# Designing a minibinder around a phenylalanine on MerR

A phenylalanine on a helix, with a tyrosine right beside it, is the landmark of this site on the MerR regulatory protein from Pseudonocardiaceae. The binder is a 65-residue helical protein that meets it with its second and third helices. Every structure and outcome here is a model's prediction, and none has been checked by experiment.

The target sequence: MRMRELCAEAGLSVATVKFYLREGLLPPGERTGPNQADYDESHVRRLRLIRSLAGIGGLSIAAIRDVLADSAHDLLKAGRGKLDVTDEERAWALDRISAMAESRGWDLRGADTAVSALVGVLCAFRRLGHCELLDHVDSYAELAEAIARLDRTADAETSPAGTVLGDILLVALRRLARRRG

The starting binder: MSPAMRAVYERSKPKIDELASYIGRDEAYEIFLMLAKSESPATVEKKMDYLIQLGREEEAEDAAQ

That phenylalanine is the target's Phe19. In each round, a script edits the best binder so far, which we call the parent.

## The rim and the Phe19 helix

What does Ile23Tyr + Asp62Ser do at the edges of the interface? The design ranks far worse. In the parent, Ile23 rests on target Ser13 and Asp62 forms a salt bridge with target Arg4. The variant cannot be placed with confidence, so either the bulky ring or the missing charge could be responsible.

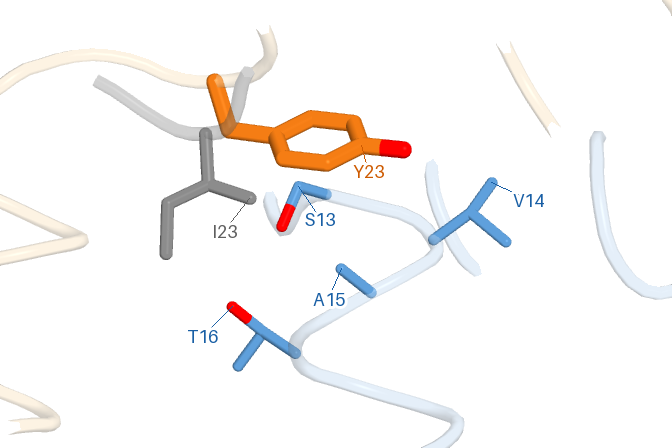
Ile23Tyr near target Ser13, Val14, Ala15 and Thr16, with the old side chain in gray, the new one in orange and the target's residues in blue. Each close-up shows one of several predicted models, with close polar atoms joined by dashes; the text follows the consensus of the predictions, so the two can differ.

How does Lys47Val + Glu58Phe fare on the third helix? Predicted affinity is much lower. Lys47 normally lies against target Phe19 and pairs with target Glu23, while Glu58 hydrogen-bonds to the backbone of target Ala15. Neither hydrophobic replacement can make those polar interactions, and no reliable complex emerges.

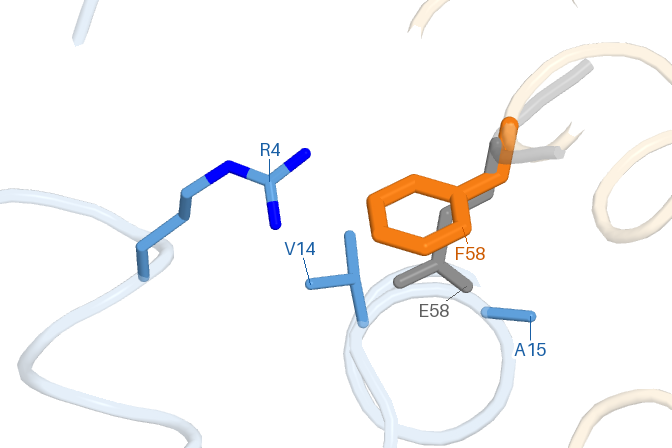
Glu58Phe laid onto the parent's pose, near target Arg4, Val14 and Ala15.

What about a pair of aromatics, Ile31Tyr + Leu54Trp? They are predicted to be very harmful. Both original residues touch target Phe19, and Leu54 also reaches target Ala15 and Lys18. The rings may be too large for these spaces, though the model offers no trustworthy arrangement to inspect.

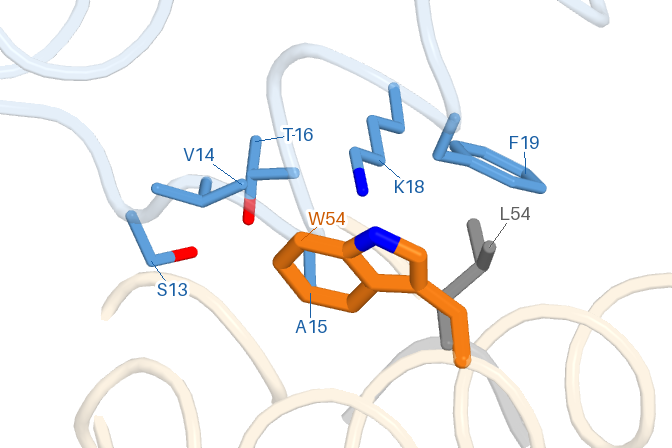
Leu54Trp laid onto the parent's pose, near target Ala15, Lys18 and Phe19.

Where does Ile31Glu + Leu51Tyr lead? By the model, this variant is far less likely to bind. Like Ile31, Leu51 sits against target Phe19, and it also covers target Ala15. The docking is again uncertain, but a charge and a larger ring are plausibly poor substitutes on a nonpolar surface.

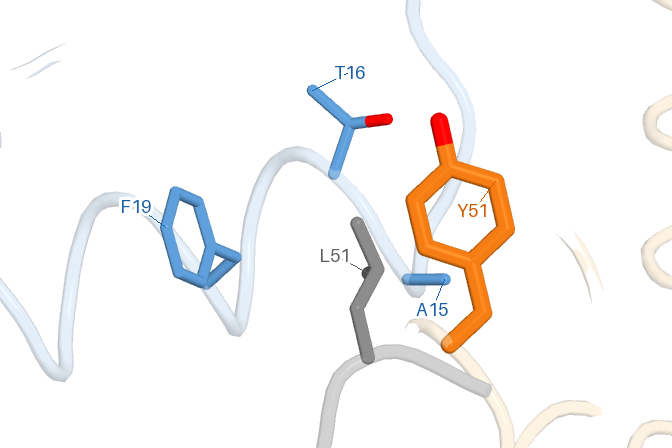
Leu51Tyr beside target Ala15, Thr16 and Phe19.

## The Ile61 patch and its surroundings

What happens with Met34Phe + Tyr50Trp? Predicted binding is much weaker. The binder's Met34 nestles among target Ala54, Ile61 and Ile64, with a backbone-to-backbone hydrogen bond to that Ile61. Phenylalanine keeps the packing but loses the bond, perhaps because its rigid ring displaces the helix. Trp50 still touches target Phe19 but gives up the tyrosine's contact with target Arg22.

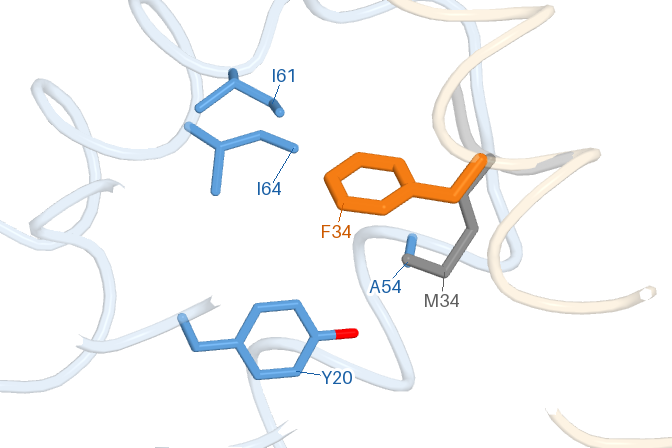
Met34Phe with target Tyr20, Ala54, Ile61 and Ile64, the old binder laid onto the new pose.

How does the design respond to Leu33Gly + Gly55Ala? It ranks better, and both edits enter the parent. Position 33 has no lasting target contact before or after, and position 55 only grazes target Ala15. Elsewhere, the binder's Glu27 gains a hydrogen bond to the backbone of target Ser13, Glu30 meets target Ala54, and Ile31 shifts from target Phe19 to Thr16. Alanine may steady the third helix, but glycine would tend to loosen the second, and the contacts do not settle the cause.

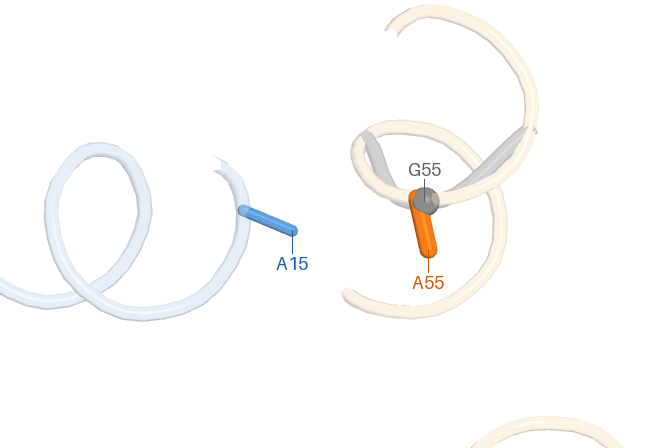
Gly55Ala beside target Ala15.

What comes of Met34Leu + Ser38Lys? Predicted affinity falls sharply. Leucine still touches target Ala54, Ile61 and Ile64, but loses the backbone bond and a contact with target Tyr20 that methionine makes in this parent. Lys38 leans on target Ser60, whereas the serine it replaces hydrogen-bonds to the backbone of target Ala62. Either loss could matter.

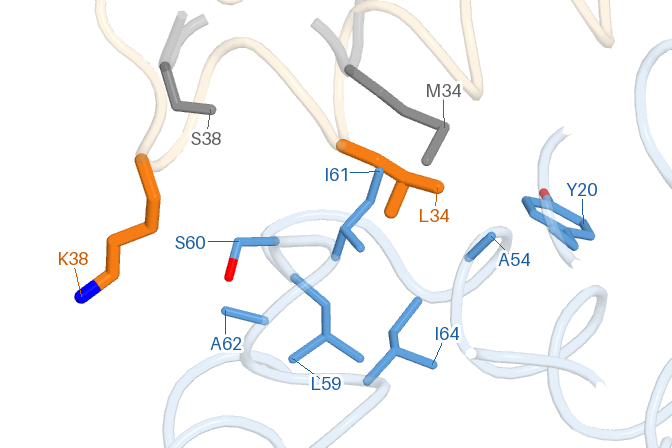
Met34Leu + Ser38Lys near target Tyr20, Ala54, Ser60, Ile61, Ala62 and Ile64.

And Glu30Met + Ile31Gly, side by side on the second helix? This pair ranks far below the parent. Methionine takes over the glutamate's contact with target Ala54, but Gly31 has no side chain to replace the isoleucine against target Thr16. The resulting gap, together with a more flexible helix, is a likely explanation.

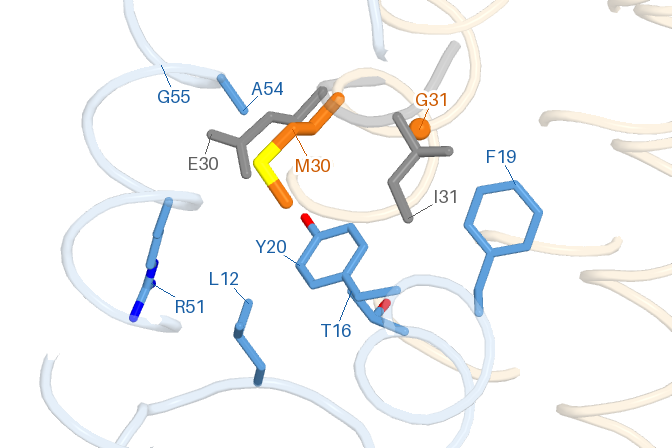
Glu30Met + Ile31Gly near target Thr16, Phe19, Tyr20 and Ala54.

## The Gly11 loop and the start of the Phe19 helix

What is the effect of Tyr22Glu + Ile23Gln? Predicted affinity is higher, and this variant becomes the parent. Position 22 stays clear of the target. Gln23 trades the isoleucine's contact with target Ser13 for a hydrogen bond to the backbone of target Gly11, and an amide seems well suited to an exposed loop. The binder's Ile31 also settles against target Phe19 and Tyr20. The two edits arrive together, so they share the credit.

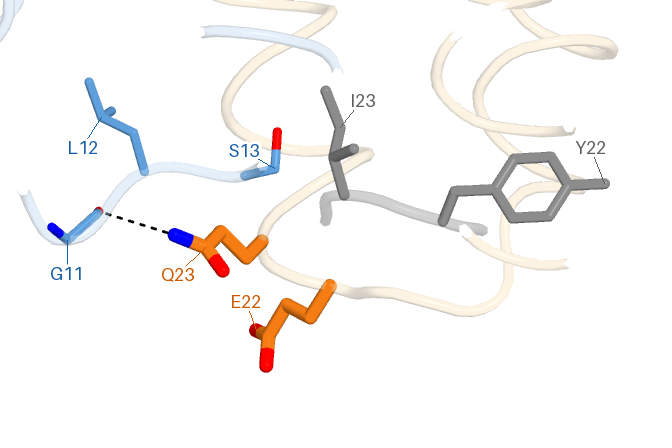
Ile23Gln + Tyr22Glu near target Gly11, Leu12 and Ser13, the old binder laid onto the new pose.

How does Ile31Asn + Glu58Leu compare? The model rates it less likely to bind. Asn31 keeps touching target Phe19 and swaps packing on target Tyr20 for a hydrogen bond. Leu58 lies against target Val14 and Ala15 but cannot reproduce the glutamate's hydrogen bonds to their backbone. Amide groups at the start of a helix lack partners within it, which may be why a carboxylate suits this spot.

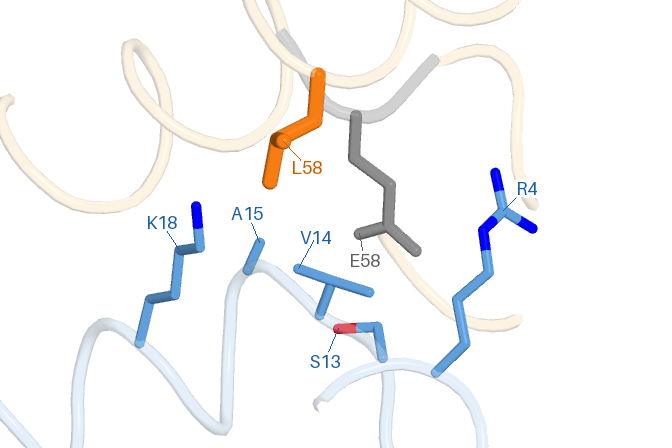
Glu58Leu near target Arg4, Ser13, Val14, Ala15 and Lys18.

## Across both contact helices

What does Met34Leu + Ala55Pro bring? Predicted binding is far weaker. This time leucine retains both the methionine's packing partners and its backbone bond. Pro55 only brushes target Ala15, as alanine does, but the binder's nearby Glu58 loses its bonds to the backbone of target Val14 and Ala15. Proline may distort the third helix, though a cost from leucine cannot be excluded.

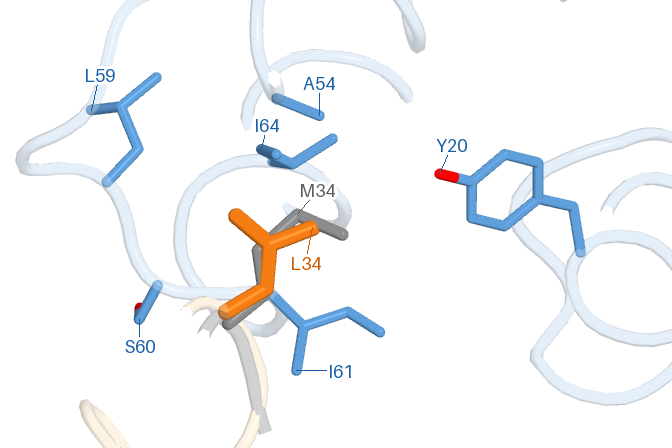
Met34Leu among target Tyr20, Ala54, Ile61 and Ile64.

How do the charges of Met34Glu + Leu35Lys play out? They are predicted to do severe harm. In the parent, Met34 fills the patch around target Ile61, and Leu35 spans that residue and target Phe19. The variant has no dependable binding mode, probably because charged groups are costly to bury against such greasy side chains.

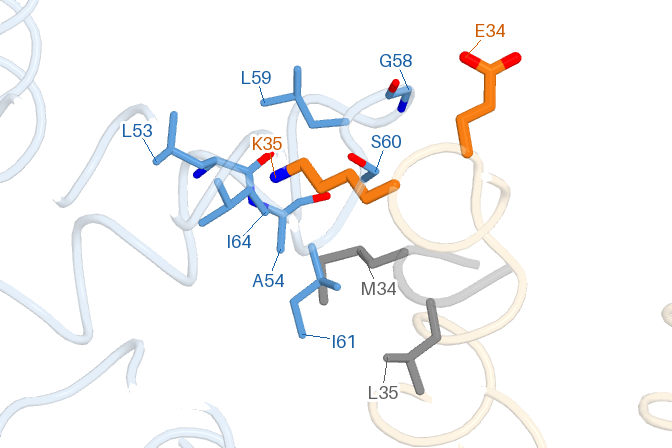
Met34Glu + Leu35Lys laid onto the parent's pose, near target Ala54, Ser60, Ile61 and Ile64.

What about Lys47Glu + Glu61Asp, which includes a charge reversal? The pair is predicted to be essentially harmless but no improvement, so the parent stays. Glu47 keeps the contact with target Phe19 and switches its salt bridge from target Glu23 to Arg22, although it now sits near Glu23's like charge. The shorter Asp61 hardly reaches target Arg4, with which the binder's Glu61 forms a salt bridge. With both charges on offer from the target, position 47 apparently accepts either sign.

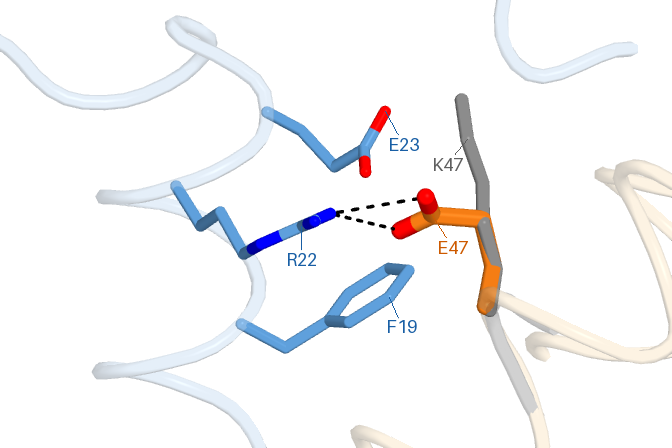
Lys47Glu beside target Phe19, Arg22 and Glu23.

Where does Ile31Gln + Leu54Ala leave the design? It ranks much worse. Gln31 touches and hydrogen-bonds to target Tyr20 but leaves target Phe19. The binder's Ala54 reaches only target Ala15, abandoning the leucine's contacts with target Lys18 and Phe19. New hydrogen bonds appear elsewhere, yet they do not seem to repay the lost cover on Phe19.

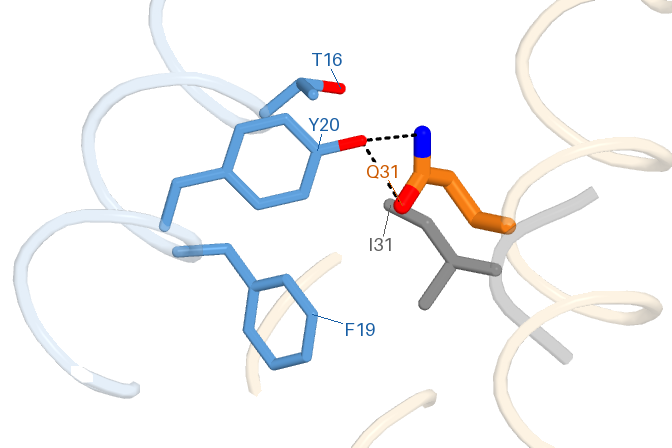
Ile31Gln near target Thr16, Phe19 and Tyr20.

What follows from Glu27Met + Glu58Gln? Predicted affinity is far lower. The binder's Glu27 rests on target Leu12 and hydrogen-bonds to target Ser13 and Thr16, whereas methionine merely touches Thr16. Gln58 stays against target Val14 but loses the backbone bonds there and at Ala15. Since glutamine is nearly the shape of glutamate, this hints that the charge helps hold those bonds.

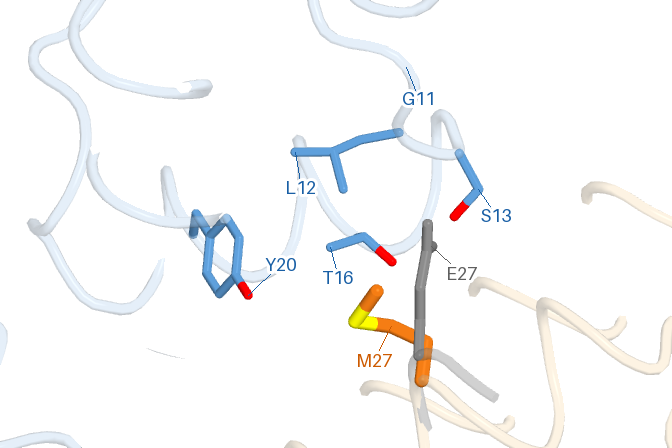
Glu27Met near target Leu12, Ser13 and Thr16.

How does the model judge Met34Arg + Glu58Lys? It finds binding much less likely. Arg34 keeps the backbone bond to target Ile61 and adds hydrogen bonds to the backbone of target Ala54 and Leu59, but no longer touches target Ile64. Lys58 loses the glutamate's backbone bonds and brings a positive charge close to target Arg4, while the binder's Glu61 loses its salt bridge to that arginine. Repulsion and poorer hydrophobic packing may outweigh the new bonds.

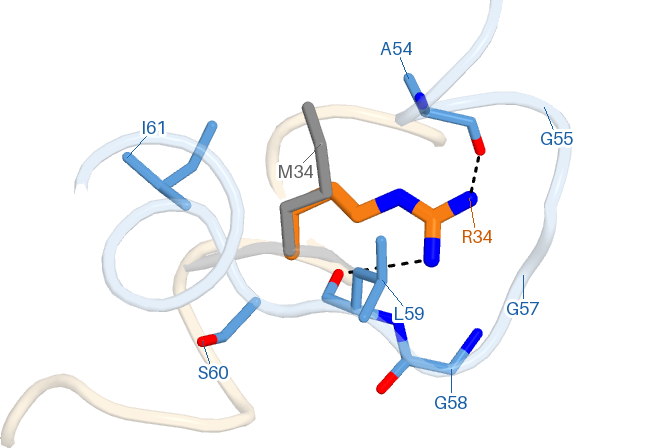
Met34Arg with target Ala54, Gly57, Leu59, Ser60 and Ile61.

What do the lysines of Gln23Lys + Glu58Lys do? Predicted binding weakens greatly, and the binder docks differently. Lys23 leaves target Gly11 for target Gly55, while Lys58 leaves target Val14 and Ala15 for target Gly58. These contacts belong to another pose, so they say little about local fit, but losing the original hydrogen bonds may be what lets the binder move.

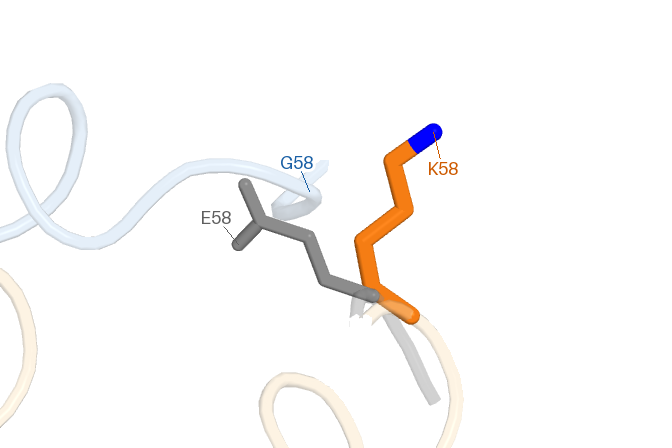
Glu58Lys near target Gly58, the old binder laid onto the new pose.

## The whole interface

The best design carries Tyr22Glu + Ile23Gln + Leu33Gly + Gly55Ala. It ranks far better than the start, and its predicted interface is confident.

Its sequence: MSPAMRAVYERSKPKIDELASEQGRDEAYEIFGMLAKSESPATVEKKMDYLIQLAREEEAEDAAQ

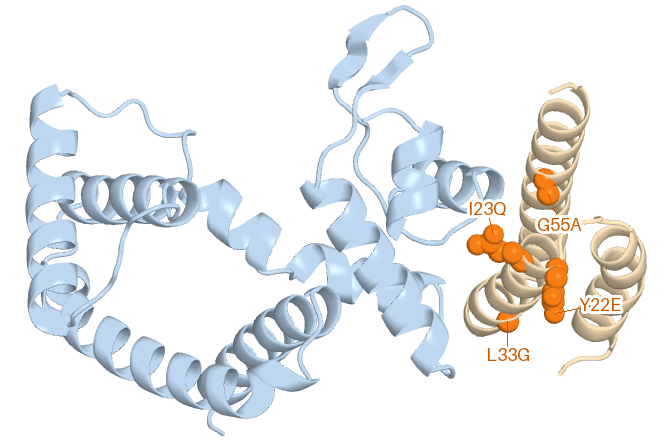
The final complex, with the target in pale blue, the binder in pale orange and the side chains that differ from the start as orange spheres.

Because every round changes two residues, preferences at single positions are inferences. In the center, the predictions favor medium-sized aliphatic side chains: the binder's Ile31, Leu35, Leu51 and Leu54 around target Phe19, with Tyr50 alongside, and a flexible Met34 in the patch formed by target Ala54, Ile61 and Ile64.

Around that core, they favor polar partners for the target's backbone. The binder's Glu27 engages target Ser13 and Thr16, Glu58 caps the helix at target Val14 and Ala15, and Gln23 reaches target Gly11. Acidic residues at binder positions 61 and 62 face target Arg4, while position 47 appears to take a long side chain of either charge.

The predictions argue against larger rings, charges, polar groups or very small residues in the hydrophobic center, and against proline in the third helix. They also favor leaving Met34 and Glu58 in place, since every variant that replaces either one ranks worse.